A tyrosine on a helix of the target lies at the centre of this binding site, where loops from both chains of an antibody Fv meet. The target is a Bacteroidota protein containing a stress responsive A/B barrel domain.

Target sequence: MIKHIVFFRLLPGLREAGAADLLEEVSYQLGLLPALVPGILNFEICRNIAVDPKAADIVLVSEFTDTDALKAYQIHPAHLAFVEWNRNKCPKMAVADYEF

Starting Fv: VH: QVQLVQSGAEVKKPGSSVKVSCKASGYTSTNYAISWVRQAPGQGLEWIGGIMFSNGRKNYNAKFQGRVTITVDKSTTTAYMELSSLRSEDTAVYFCARGRGGNDYHYLAVWGQGTTVTVSS VL: DIQMTQSPSSLSASVGDRVTITCKASQSIFPVLAWYQQKPGKAPKFLIYKGSTLQSGVPDRFSGSGSGTDFTLTISSLQPEDFATYFCQQNYKRTFTFGQGTKLEIK

Predicted starting complex, target first:
Amino acid sequence: MIKHIVFFRLLPGLREAGAADLLEEVSYQLGLLPALVPGILNFEICRNIAVDPKAADIVLVSEFTDTDALKAYQIHPAHLAFVEWNRNKCPKMAVADYEF
Amino acid sequence: QVQLVQSGAEVKKPGSSVKVSCKASGYTSTNYAISWVRQAPGQGLEWIGGIMFSNGRKNYNAKFQGRVTITVDKSTTTAYMELSSLRSEDTAVYFCARGRGGNDYHYLAVWGQGTTVTVSS
Amino acid sequence: DIQMTQSPSSLSASVGDRVTITCKASQSIFPVLAWYQQKPGKAPKFLIYKGSTLQSGVPDRFSGSGSGTDFTLTISSLQPEDFATYFCQQNYKRTFTFGQGTKLEIK
């Protein structure tokens, strides 16, 4: 089993008025992936509540059977479309993958 | 088995507000979305906005931003849509619709009977 | 916003005919698309989601196909109760948008 955790953070120029609406849209688009991509065992999208200059804005916690399933997810057209759409909005800040 | 029952028809003057209710009957979880859709006489369907019942997060069609408020009351399983600064162009049938469960929650599977709102002077 | 364009706007057909209605998106929506049937004075009835998956209780004569930008609703053998207006809807981008509708009338 693989845990795949991703921290997303708005680009600096987007952290002003309207940031909450943009984060809702990013969360929605990310949330389409379980219905479009096979092999996702768990997919939890959360808004970060930490008050810290290094805090992420959105946290994804997801699970896969193995590294092959994770790779298949990462190259899936729906995931690639999300990454491309999100590139100039709320890109990934950090990622962690671990076995469990 | 799940039904959405909406409040009755409304006749309003321009500049006023209307608040339409949508009560879910039958057993339902709160892990779904409610959307509001309107249809002017002889016209197609227009999505107004929606709300996730579980967390109250909402999104509006930009056309209605600033005039529409969508809310939920979990204790009565009722969603509300309030549209302010009414104009004659807002004359329509207003529908609520419930998403499917699970990963398909964004598809509008169950519809209320509609509420006719007439805006005339 | 994603624009949804249906063709044709209206269609006349006879009972037993095979009918095809198309829906085109202004950008790729993957199969994140639904089809609805609406009779006069009634709420829309949910027919198809994910482009091709039939909702429970919908007759087998209804089918959907397509992915990306081009989608088709097919009725394989038209019945008297199928005369209605049909709408597609994209659910990919959160200002959900409907096609303008296709009115299916008896010939």

Structures and outcomes alike are computed: a prediction, not a laboratory measurement, settles every comparison. Numbering is sequential along each chain, and antibody residues are labelled heavy or light. Each variant is made from the running best, initially the starting Fv, and its replacements carry forward only if it ranks higher.

## Variant 1

The replacement is Y to N at light position 92, where tyrosine rests on target L32 and forms a backbone hydrogen bond with target Q29. Predicted affinity decreases sharply. No reliable complex emerges, but lost packing is a plausible cause.

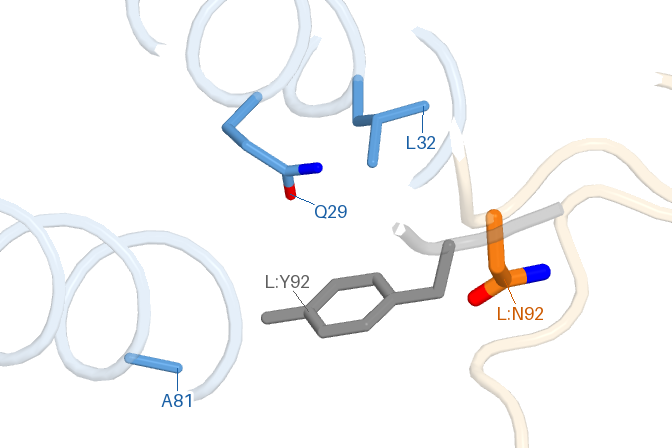
Y to N at light position 92, with the old side chain gray, the new one orange and target Q29, L32 and A81 blue. Each close-up shows one of several predicted models, with close polar atoms joined by dashes; the discussion ignores those that don't recur across predictions.

## Variant 2

R to K at heavy position 57 joins N to Y at light 91 and R to Y at light 94. The original residues respectively form a salt bridge with target E24, make a backbone hydrogen bond to target Y28, and graze target E24 and E25. The variant is predicted to bind far worse. Its placement is uncertain, and no single replacement can be blamed.

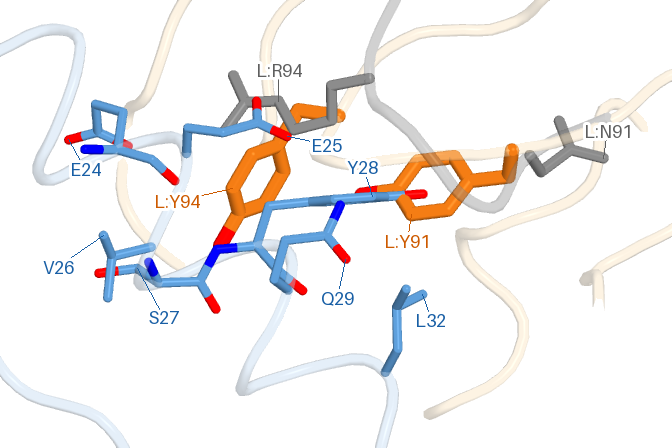
Light Y91 and Y94, overlaid on the earlier pose near target E24, E25 and Y28.

## Variant 3

The light chain takes V to M at position 32, Y to W at 92 and R to V at 94. The old side chains touch target L36, L32 and, faintly, E24 and E25. This is a much poorer predicted binder, with no dependable pose. Crowding by the two larger residues may contribute.

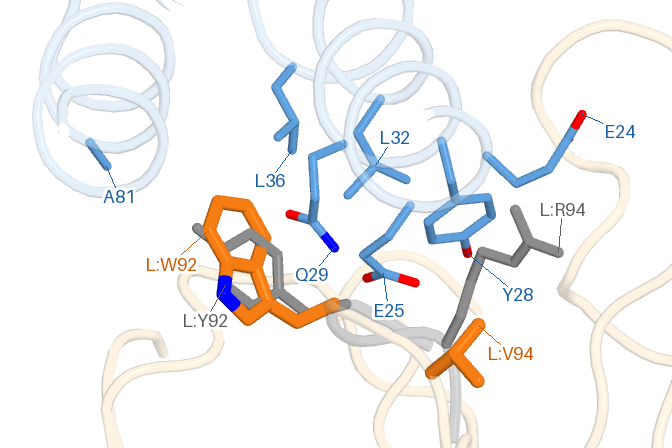
Light W92 and V94, overlaid on the earlier pose near target E25, Q29 and L32.

## Variant 4

D to Y at heavy position 104 accompanies N to F at light 91. The aspartate skims target A35, while the asparagine has its backbone bond to target Y28. The pair greatly underperforms in silico. The geometry is unresolved, so bulk is only a possible explanation.

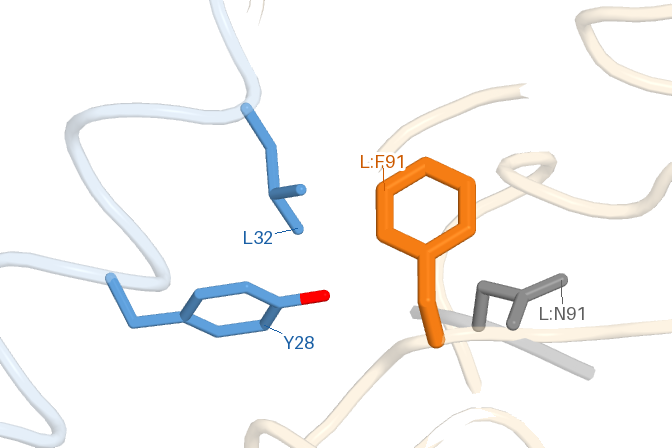
N to F at light position 91, beside target Y28 and L32.

## Variant 5

F to I at light position 30 replaces a ring lying against target L36, P77, A78 and A81. Predicted affinity falls steeply, and the Fv cannot be placed reliably. A smaller, branched side chain probably covers this broad patch less well.

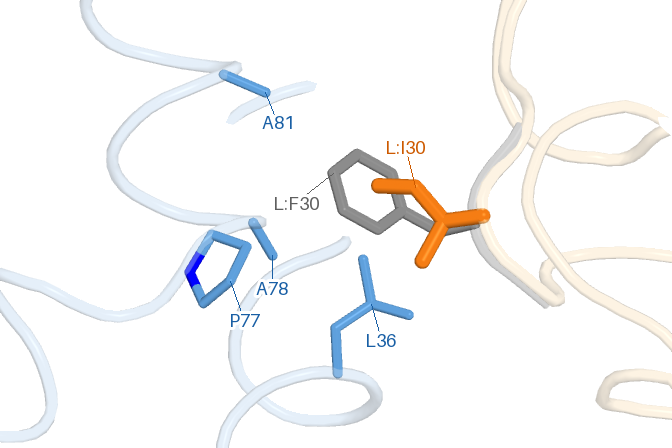
Light I30, overlaid on the earlier pose near target L36, P77, A78 and A81.

## Variant 6

This variant combines D to M at heavy position 104, Y to F at heavy 105 and R to S at light 94. The tyrosine leans on target Y28, whereas the other two hardly reach the target. It is predicted to bind worse, and its uncertain pose leaves the cause open.

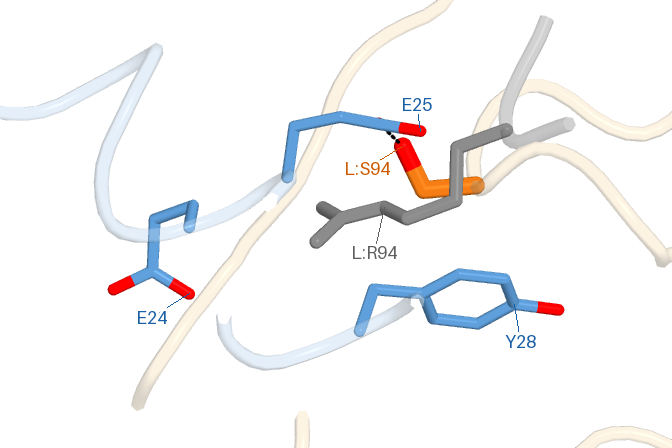
R to S at light position 94, beside target E24, E25 and Y28.

## Variant 7

Y to R at light position 92 exchanges the ring on target L32 for a flexible, charged side chain. The result is a far poorer predicted binder, without a trustworthy pose. Length alone apparently cannot reproduce the fit of tyrosine.

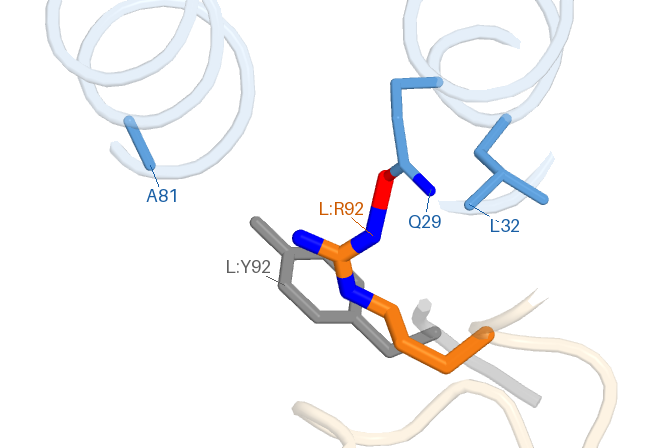
Y to R at light position 92, beside target Q29, L32 and A81.

## Variant 8

P to D at light position 31 replaces a proline resting on target L36. Predicted affinity increases greatly, making this the running best. The aspartate only brushes that leucine, and heavy Y105 loses its packing against target Y28. These contacts do not explain the gain, though removing proline may let the loop settle differently.

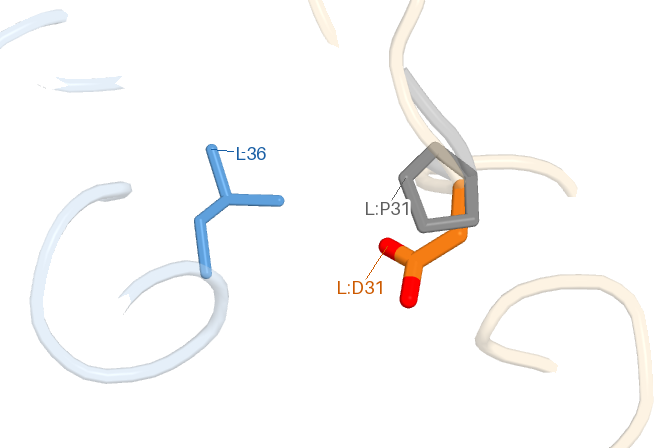
P to D at light position 31, beside target L36.

## Variant 9

F to V at light position 30 comes with Y to F at light 92. The original rings cover target P77, A78 and A81, and target L32, respectively. The variant is predicted to bind much worse and has no clear pose. Shrinking light F30 could suffice, as variant 5 suggests, so the value of the tyrosine hydroxyl is unknown.

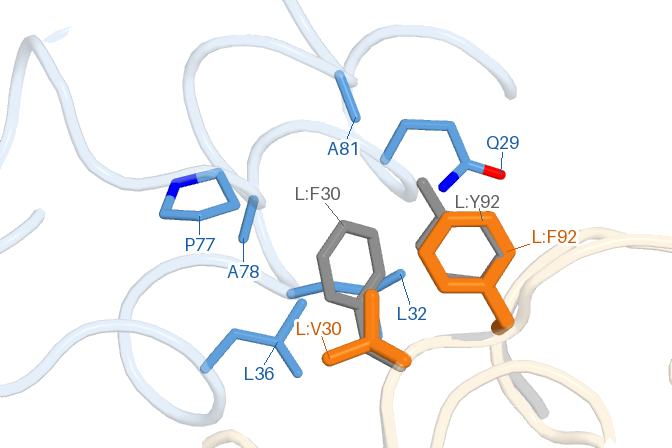
Light V30 and F92, overlaid on the earlier pose near target L32, P77 and A81.

## Variant 10

H to Y at heavy position 106 is paired with K to R at light 93. The histidine contacts target Y28 and L32, and the lysine grazes target Q29 and W85. The pair outperforms the running best in silico and carries forward. Heavy Y106 keeps the same partners, while light R93 packs against target Q29 and W85 and hydrogen-bonds to the former. That closer fit may outweigh packing lost at heavy N103 and light R94, but neither replacement is tested alone.

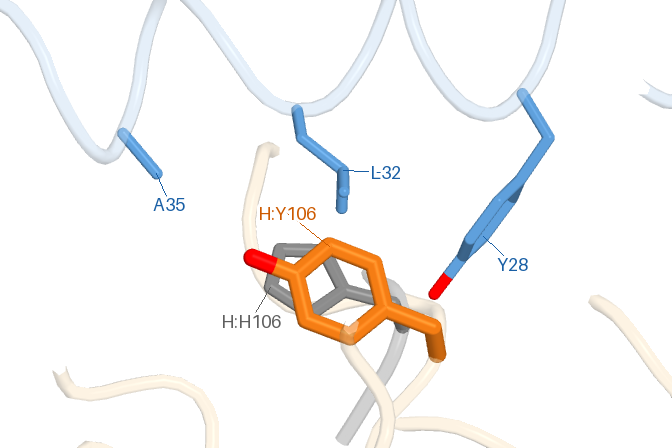
H to Y at heavy position 106, beside target Y28, L32 and A35.

## Variant 11

N to M at light position 91 and F to V at light 96 alter two partners of target Y28. Predicted affinity decreases greatly. Light M91 retains the backbone hydrogen bond, but light V96 makes no stable contact and the pose shifts. Losing a ring beside the central tyrosine probably contributes.

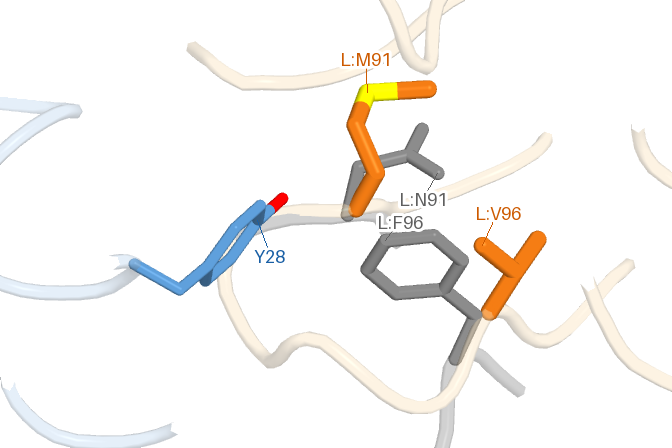
The replacements light M91 and V96, beside target Y28.

## Variant 12

The heavy chain takes M to K at position 52, Y to F at 105 and Y to H at 106. The methionine has no steady partner; both tyrosines now touch target Y28, and the second also meets target L32. This better predicted binder becomes the running best.

Heavy K52 forms a salt bridge with target E24, heavy F105 adds contact with target G31, and the restored heavy H106 keeps both partners. Heavy N103 regains target P34 and A35. Charge pairing and broader packing may both help, although their shares cannot be separated.

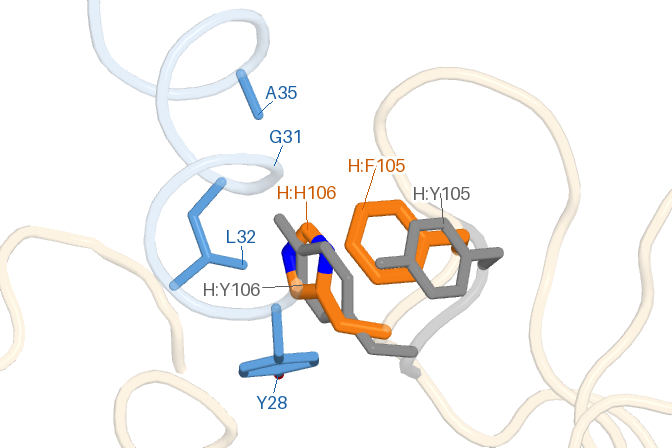
The replacements heavy F105 and H106, beside target Y28, G31 and L32.

## Variant 13

K to T at heavy position 58 joins F to L at light 30 and R to S at light 93. The lysine skims target D21 and E24, the phenylalanine covers the patch around target A78, and the arginine lies on target W85. The variant underperforms badly in silico. All three new residues make faint contact at most, so reduced packing is the likely cause.

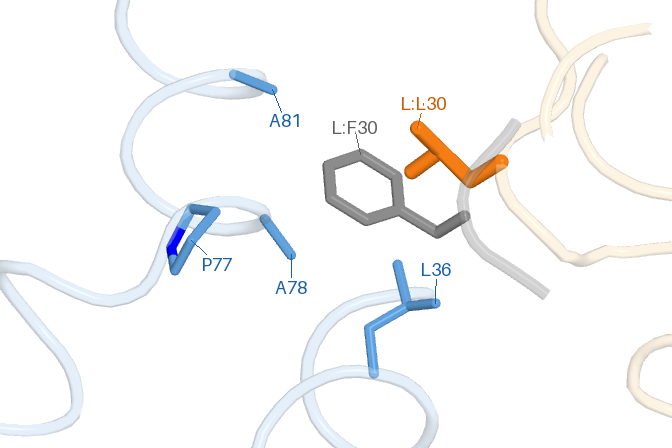
F to L at light position 30, beside target L36, P77, A78 and A81.

## Variant 14

The replacements are N to G at heavy position 59, V to A at light 32 and Y to P at light 92. The asparagine hydrogen-bonds to the backbone of target D21, and the others touch target L36 and L32. Predicted affinity drops sharply. No credible pose remains, perhaps because side-chain contacts and backbone flexibility change together.

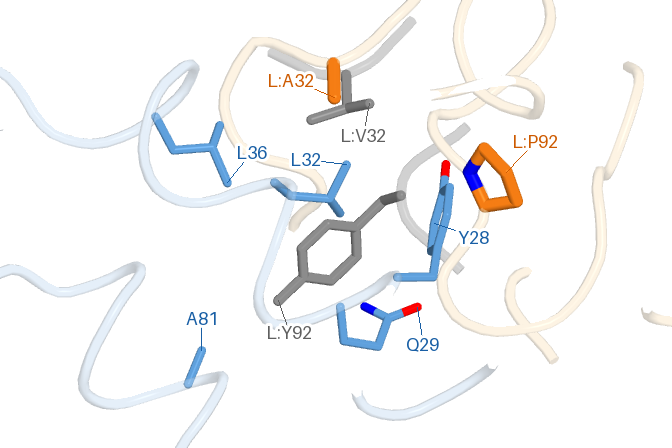
Light A32 and P92, overlaid on the earlier pose near target Q29, L32 and L36.

## Variant 15

N to D at heavy position 103, H to F at heavy 106 and F to L at light 30 alter residues touching target P34 and A35, Y28 and L32, and the A78 patch, respectively. The variant is predicted to bind far worse. Its contacts are uncertain, though the result fits the other losses of light F30.

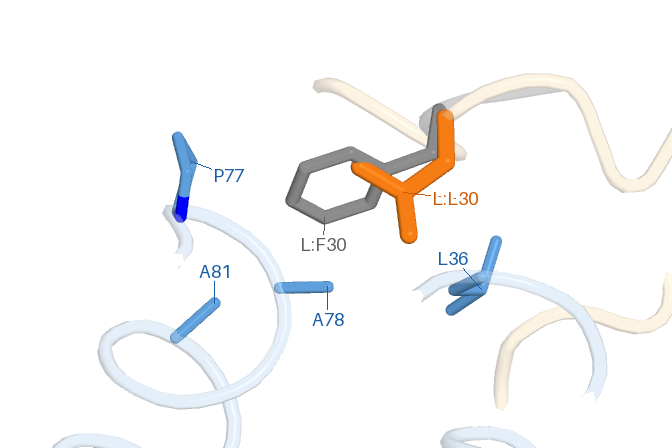
Light L30, overlaid on the earlier pose near target L36, P77, A78 and A81.

## Variant 16

H to L at heavy position 106 replaces a ring touching target Y28 and L32. Predicted affinity decreases. Leucine keeps only the second contact, and heavy N103 and R57 also lose packing. Because histidine and tyrosine both reach target Y28, a flat ring probably suits this position.

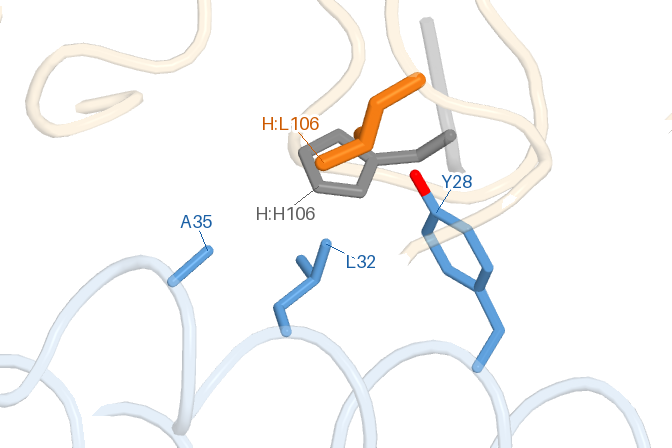
H to L at heavy position 106, beside target Y28, L32 and A35.

## Variant 17

R to Q at heavy position 57 accompanies D to W at heavy 104. The arginine lies against target E24 and the like-charged R47, while the aspartate grazes target A35. This is a much poorer predicted binder. Heavy Q57 touches target A20 and E24, and heavy W104 reaches target Y28, but heavy F105 loses that tyrosine and heavy N103 loses its packing. The tryptophan may displace its neighbours, and the lost positive charge may also matter.

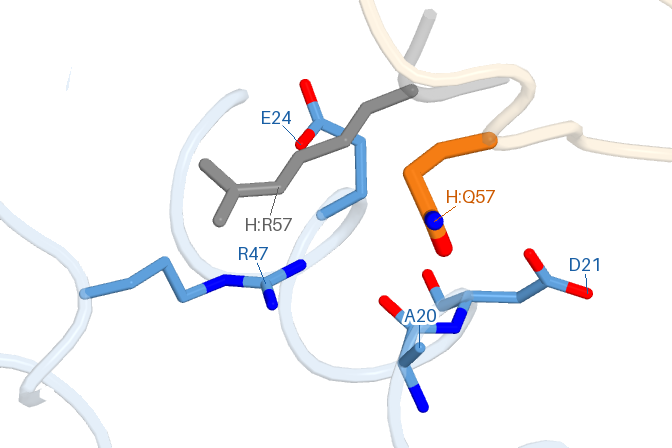
R to Q at heavy position 57, beside target A20, E24 and R47.

## What the target asks of a binder

Variant 12 is the overall best and is predicted to bind far better than the start, with a confidently modelled interface. It differs by heavy K52 and F105 and light D31 and R93.

Final Fv: VH: QVQLVQSGAEVKKPGSSVKVSCKASGYTSTNYAISWVRQAPGQGLEWIGGIKFSNGRKNYNAKFQGRVTITVDKSTTTAYMELSSLRSEDTAVYFCARGRGGNDFHYLAVWGQGTTVTVSS VL: DIQMTQSPSSLSASVGDRVTITCKASQSIFDVLAWYQQKPGKAPKFLIYKGSTLQSGVPDRFSGSGSGTDFTLTISSLQPEDFATYFCQQNYRRTFTFGQGTKLEIK

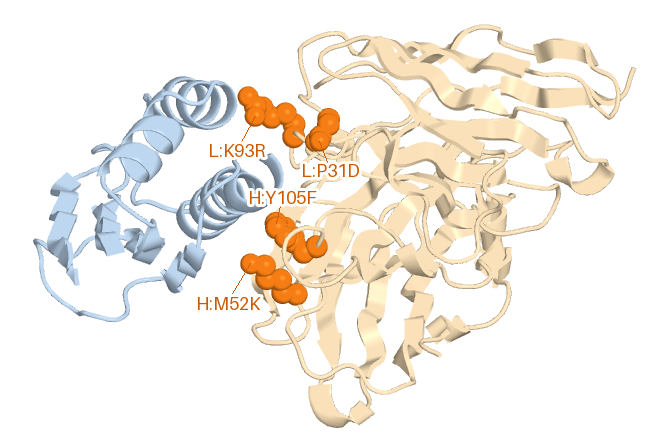
The final complex, with the target pale blue, the binder pale orange and side chains that differ from the start as orange spheres.

The predictions favor rings around target Y28, supplied by heavy F105, heavy H106 and light F96. They also favor light Y92 against target L32, and light F30 across target L36, P77, A78 and A81. At light position 31, aspartate is strongly preferred to proline, the only gain traced to a single replacement.

Around this core, the favored design places positive heavy K52 and R57 near target E24, long light R93 on target W85, and polar heavy N59 and N103 at target D21 and P34, respectively. The evidence for these comes from combined replacements.

The predictions argue against smaller aliphatic residues at light position 30, asparagine or arginine at light 92, and leucine at heavy 106. Less directly, they discourage shrinking light F96 or adding bulk at light 91 and heavy 104.